An arginine on one helix is the landmark of this site on a bacterial gamma-glutamylcyclotransferase, offering a binder both a positive charge and a long flank to lean against. Our binder is a 118-residue nanobody. Nothing here is measured in a lab: the structures and binding effects are all computational predictions.

The target sequence: MDNSADRLVDVFFYGLYMDPELLQSRGVTPRNPRTGVLPGYRLRIGRMATLLRVPHGEAHGIVYALTHEELNSLYWGAGLDAYVAEPVTVRTSADGSVAALCCNLLVPPDDEEENPAYLGKLNQCMTRLGLPLPGL

The starting nanobody: QVQLVQSGGGLVQAGGSLRLSCAASVRTFSNFLMGWYRQAPGKQRELVADIQPSGNTRYADSGKGRFTISRDNAKNTVYLQMNRLKPEDTAVYYCHADGGGFSGEEAWGQGTQVTVSS

Predicted structure:
């Protein structure tokens, strides 16, 4: 029966958790990878990364299938209560469009916040995945 | 920037016990994956144990059943309890902090020598 703790949900990742080894280090098994683009959002890297809603924006990333327990353990089980899950529609080359959860900060980073080390790591990750760099 | 300060270690006879401590200078300690690694002379640094923000633990085979990792989020501290120590456990032990995919922060402690005499 599909209604169980093993039920999967698609999650769109846009930050360092696009790296499957980093997810595995956190006890998460990333399944069924699908690169894609999320229209209407743009990446913002403050102390922590988030997407912001921006007209005509695009955010590149990857969809993985996770259990709900795995998703909880990455965010709320880890005390990252500032993140909320939002439903989004991701355009993928393989499946057209897929419904996914995307976890973002409701309180955006202050304009002065920056994290160049994060951006450097993210650029390396996105290059390995063949994704357009965010141009930040 | 995360800074990690280790304490504990030293010389102990085989069969003895030691407890290593590592204190973090960060407000978001509870979000970090914390771990202990060790490096013997001429060898690669290897994982000994780590502990997730959730409290879930993982142990390398070499210390499984003898070593226990724990964390105290109120004190921003992670511990490694090492029991029934063997001469093979002689190494420099390093604390490690990993901020994960949200902040990308990573830090290592200064290292502490553990020497187990036969």
């Amino acid at each position: 029966m599909d209604n169980s703790a093993d039920r999967l949900v698609d999650v769109f990742f846009y930050g360092l958790y696009m790296d499957p080894e980093l997810l595995q280090s956190r006890g998460v098994t990333p399944r069924n990878p699908r690169t894609g683009v999320l229209p209407g959002y743009r990446l913002r890297i403050g102390r922590m990364a988030t997407l912001l809603r921006v007209p005509h924006g695009e955010a590149h990333g990857i969809v993985y299938a996770l259990t709900h327990e795995e998703l909880n353990s990455l965010y709320w089980g880890a005390g990252l209560d500032a993140y909320v899950a939002e439903p989004v529609t991701v355009r993928t080359s393989a499946d057209g469009s897929v419904a996914a959860l995307c976890c973002n900060l409701l309180v955006p980073p202050d304009d002065e916040e920056e994290n160049p080390a994060y951006l450097g790591k993210l650029n390396q990750c996105m290059t390995r995945l063949g994704l357009p760099l965010p141009g930040l | 920037q995360v800074q990690l300060v280790q304490s504990g270690g030293g010389l102990v006879q085989a069969g003895g016990s030691l407890r290593l401590s590592c204190a973090a200078s960060v407000r978001t300690f509870s979000n970090f994956l914390m771990g202990w690694y060790r490096q013997a002379p001429g060898k690669q640094r290897e994982l000994v144990a780590d502990i997730q923000p959730s409290g879930n633990t993982r142990y390398a085979d070499s210390g499984k059943g003898r070593f226990t990792i724990s964390r105290d989020n109120a004190k921003n501290t992670v511990y490694l309890q090492m029991n029934r120590l063997k001469p093979e456990d002689t190494a420099v032990y390093y604390c490690h902090a990993d901020g994960g995919g949200f902040s990308g922060e990573e830090a290592w402690g200064q290292g502490t020598q553990v020497t187990v005499s036969s």

Numbering runs sequentially along each chain, with no antibody scheme. The landmark is the target's Arg26, contacted at the outset by the binder's Leu33 (CDR1), Gln52 (CDR2) and Asp98 (CDR3). Further along CDR3, Phe102 nestles among the target's Tyr17, Met48, Leu74, Tyr75, Leu80 and Tyr83. Each candidate is built on the current lead, initially the starting design, and compared with it.

Is the candidate with S30Y, S54G and G100E expected to keep, gain or lose binding? It is likely to lose binding. In CDR3, Glu100 turns a glancing contact into a salt bridge with the target's Arg26, and in CDR2, Gly54 gains a backbone hydrogen bond to the target's Ala78. But Tyr30 in CDR1 finds no steady partner, the binder's Leu33 and Asp98 let go of Arg26, and its Gly101 loses a hydrogen bond to the target's Tyr17. The losses may outweigh the gains, and the mutations are dropped.

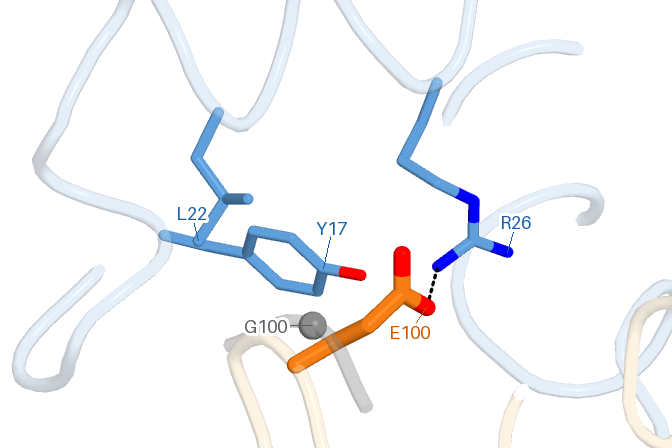
G100E beside the target's Tyr17, Leu22 and Arg26, with the old side chain gray, the new one orange and target residues blue. Dashes in these pictures mark polar contacts in a single prediction; the description keeps to bonds found in a majority of the models.

Should we expect G101R, F102E and S103D to boost binding? No, a steep decline is predicted, with no reliable docked structure. This CDR3 stretch originally hydrogen-bonds through its backbone to the target's Tyr17, Tyr118, Ala49 and Asn115. Putting charges here, especially in Phe102's greasy surroundings, is plausibly costly.

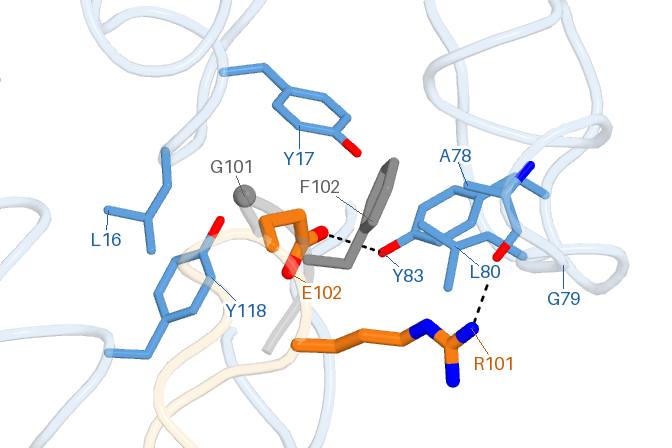
F102E and G101R near the target's Tyr17, Leu80 and Tyr118.

How would we characterise binding with T28S, S103A and G104F? It is predicted to be severely impaired, and the nanobody cannot be placed with confidence. Thr28 in CDR1 only grazes the target's Arg47, whereas Ser103 and Gly104 make backbone hydrogen bonds to its Asn115 and Lys121. A ring replacing glycine may disturb that backbone.

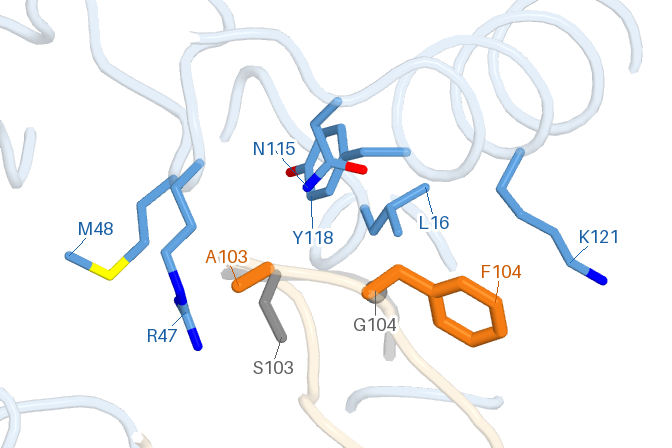
G104F and S103A near the target's Asn115, Tyr118 and Lys121.

Do N31T, F102I and G104L make the association less stable? Yes, far less stable in the prediction, with no clear binding mode. Asn31 in CDR1 normally hydrogen-bonds to the backbone of the target's Ala78 and rests on its Leu80. That side chain and the Phe102 ring both change while Gly104 again gains bulk, so blame is hard to assign.

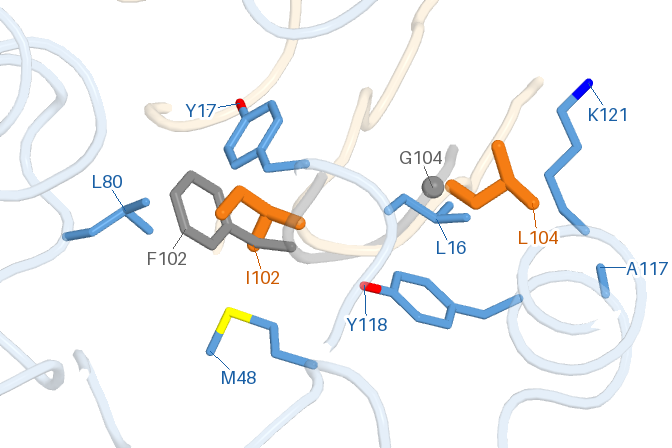
F102I and G104L near the target's Tyr17, Met48 and Lys121.

Will S30M, S54E and G100Y keep, gain or lose binding? A heavy loss is predicted, and the docking becomes uncertain. The original small residues only brush the target, at Ala78, Gly77 and around Arg26 respectively. Crowding is possible, but such faint contacts do not explain the result.

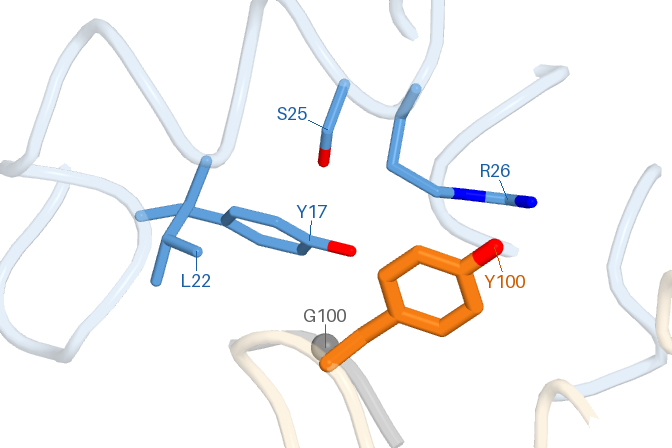
G100Y near the target's Tyr17, Leu22 and Arg26.

Can G101S and F102Y boost binding? No, expect a sharp decline, without a dependable model of the complex. Both look modest, but serine restricts a backbone that hydrogen-bonds to the target's Tyr17 and Tyr118, and tyrosine brings a hydroxyl into a largely hydrophobic pocket. Either could be responsible.

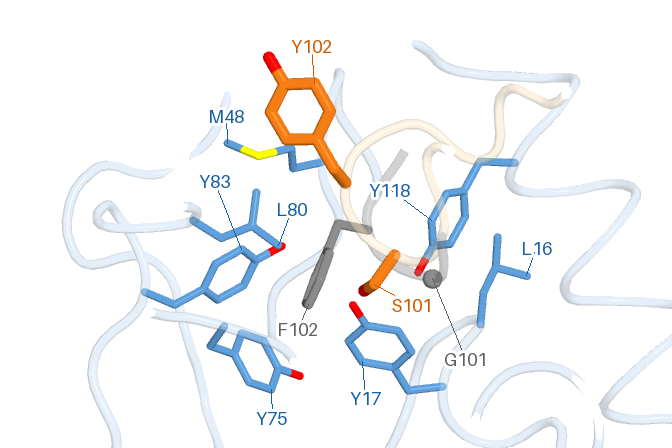
F102Y and G101S near the target's Tyr17, Tyr75 and Tyr118.

What is the binding outcome of Q52N and F102G? Predicted binding is impaired, and no convincing placement emerges. Shortening Gln52 may break its hydrogen bond to the backbone of the target's Ser25 and its contact with Arg26, while Gly102 gives up the ring's packing. Their effects cannot be separated here.

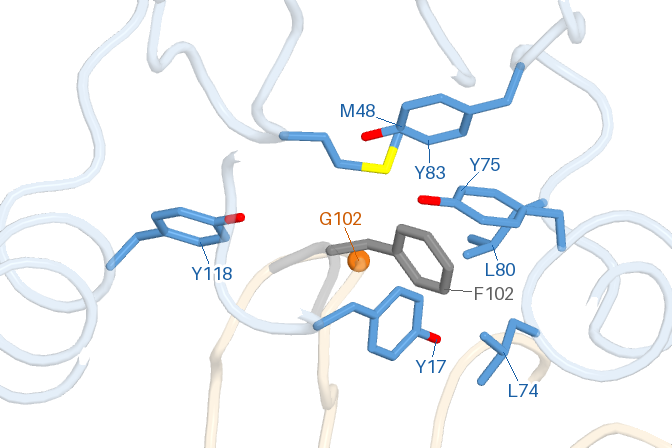
F102G near the target's Tyr17, Met48 and Leu80.

Do N31D and S103R destabilise the association? Yes, it is modelled as less stable. Arg103 keeps the backbone hydrogen bond to the target's Asn115 and adds packing on its Met48. Asp31, however, loses hold of the target's Ala78 and Leu80, perhaps because a carboxylate suits neither a backbone carbonyl nor a leucine.

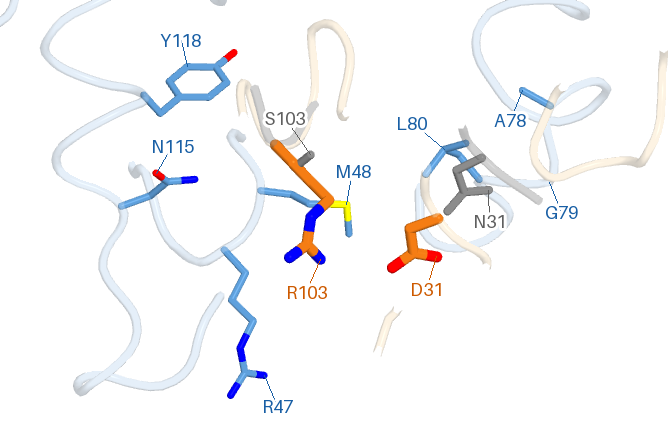
S103R and N31D near the target's Met48, Ala78, Leu80 and Asn115.

Is binding kept, gained or lost with L33D, G101F and S103L? Much of it is predicted to be lost, along with any trustworthy docking. Aspartate might seem a match for the target's Arg26, but it replaces a leucine that already packs there. Meanwhile, two bulky groups enter the CDR3 stretch whose backbone bonds to the target.

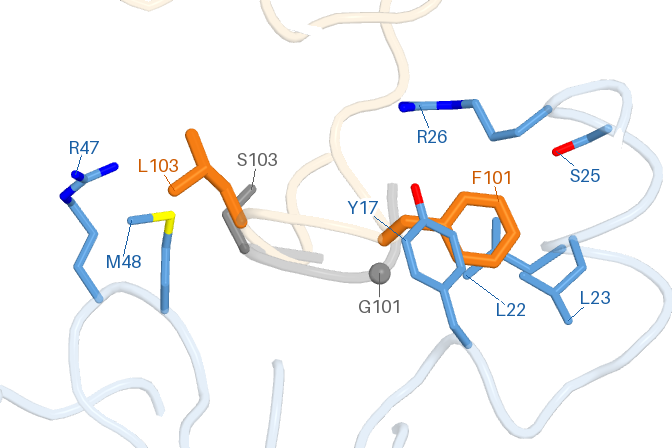
G101F and S103L laid onto the earlier design's pose, near the target's Tyr17, Arg26 and Met48.

Should L33V and D98N give binding a boost? No, a decline is expected. Val33 still packs on the target's Arg26, and Asn98 keeps the backbone hydrogen bond to it, so the contacts leave this unexplained. Removing a negative charge beside an arginine may contribute.

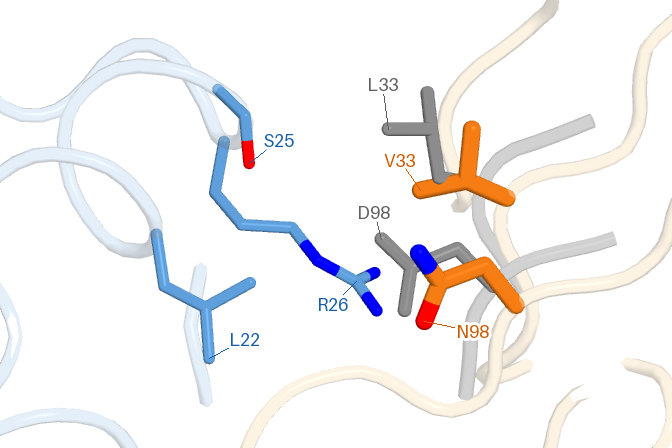
D98N and L33V near the target's Leu22, Ser25 and Arg26.

How does binding fare with T28K, G101Q and F102W? It is badly impaired in the prediction, and the nanobody's position is unresolved. Lys28 brings positive charge to a spot that grazes the target's Arg47, Gly101 again acquires a side chain, and tryptophan may be too large for the pocket that holds Phe102.

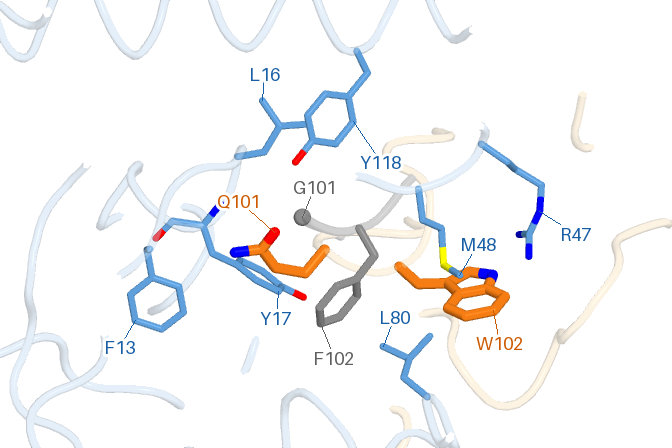
F102W and G101Q laid onto the earlier design's pose, near the target's Tyr17, Met48 and Tyr118.

Do G101I and S103W leave the complex less stable? Yes, it is predicted to be much less stable, with no settled arrangement. Both original residues bond through their backbones, Gly101 to the target's Tyr17 and Tyr118 and Ser103 to its Asn115. Since position 103 can hold an arginine and stay docked, the lost glycine is the likelier suspect.

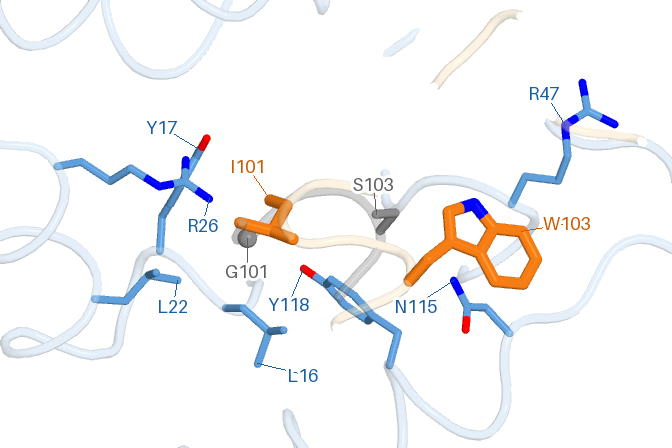
G101I and S103W near the target's Tyr17, Asn115 and Tyr118.

Are F32W, D98Y and G101M likely to keep, gain or lose binding? They are predicted to lose a great deal, and no credible docking remains. Phe32 in CDR1 only skims the target's Arg26, while Asp98 hydrogen-bonds to it. Every candidate replacing Gly101 has fared this poorly, suggesting a need for glycine's size or flexibility, though it is never mutated alone.

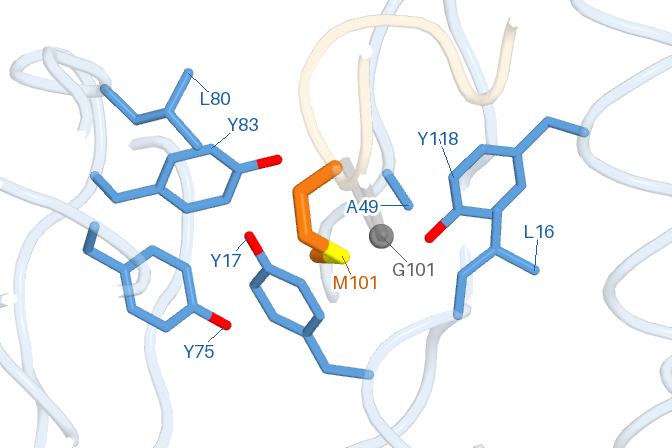
G101M near the target's Leu16, Tyr17 and Tyr118.

Should we expect a boost from N31T, G100E and F102G? Yes, stronger binding is predicted, and this candidate becomes the current lead. Thr31 trades the hydrogen bond to the target's Ala78 for packing on its Gly79 and Leu80. Glu100 lies against the target's Leu22 and forms a salt bridge with Arg26, while Gly102 only brushes the old pocket. The binder's Glu106 gains a salt bridge to the target's Lys121, although Leu33 and Asp98 release Arg26 and Gly101 loses its bond to Tyr17.

Each of these mutations has appeared in a losing candidate, so context seems to matter. Perhaps removing the ring lets CDR3 settle where its acidic residues pair better.

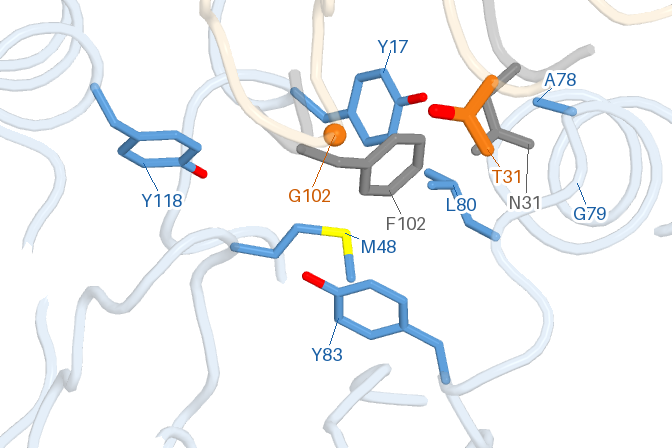
F102G and N31T near the target's Tyr17, Met48, Gly79 and Leu80.

What happens to binding with T28N and S54Q? It is predicted to improve, and both mutations join the current lead. Where Ser54 only grazed the target's Gly77, the longer Gln54 hydrogen-bonds to Arg26. Asn28 lightly touches the target's Arg47, where Thr28 had no steady contact. The binder's Arg27 also gains a backbone hydrogen bond to Arg47, and its Gln52 regains the one to the target's Ser25. Neither mutation is tested alone, so they share the credit.

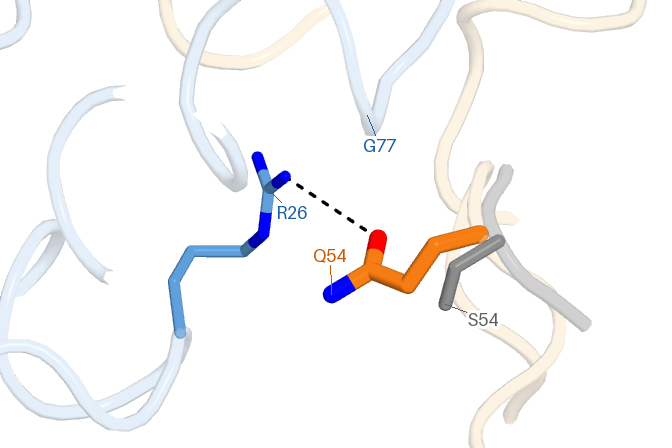
S54Q near the target's Arg26 and Gly77.

The best design overall carries T28N, N31T, S54Q, G100E and F102G. It is predicted to bind far better than the starting nanobody, with a confidently modelled interface.

Its sequence: QVQLVQSGGGLVQAGGSLRLSCAASVRNFSTFLMGWYRQAPGKQRELVADIQPQGNTRYADSGKGRFTISRDNAKNTVYLQMNRLKPEDTAVYYCHADGEGGSGEEAWGQGTQVTVSS

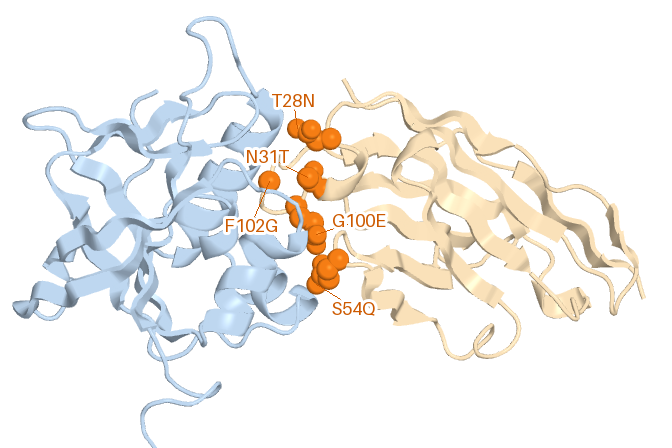
The final complex, with the target pale blue, the binder pale orange and side chains that differ from the start as orange spheres.

So what does this target want? The predictions favor acidic and polar partners for its positive charges. The target's Arg26 takes the binder's Glu100 and Gln54, its Lys121 takes Asp98 and Glu106, and its Arg47 takes Glu105, with further contacts from Arg27 and Ser103. Compact Thr31 and Pro53 cover the target's loop-and-helix patch from Ala78 to Leu80, while Gln52 reaches the backbone of its Ser25.

They also favor a slim CDR3, with glycine at 101 and 104 and backbone hydrogen bonds from Ser103 and Gly104 to the target's Asn115 and Lys121. Filling the hydrophobic pocket from position 102 appears optional, at least alongside Thr31 and Glu100. The changes to avoid, all judged in combinations, are side chains at 101 or 104, aspartate at 31, loss of the acid at 98, and glutamate, isoleucine or larger rings at 102.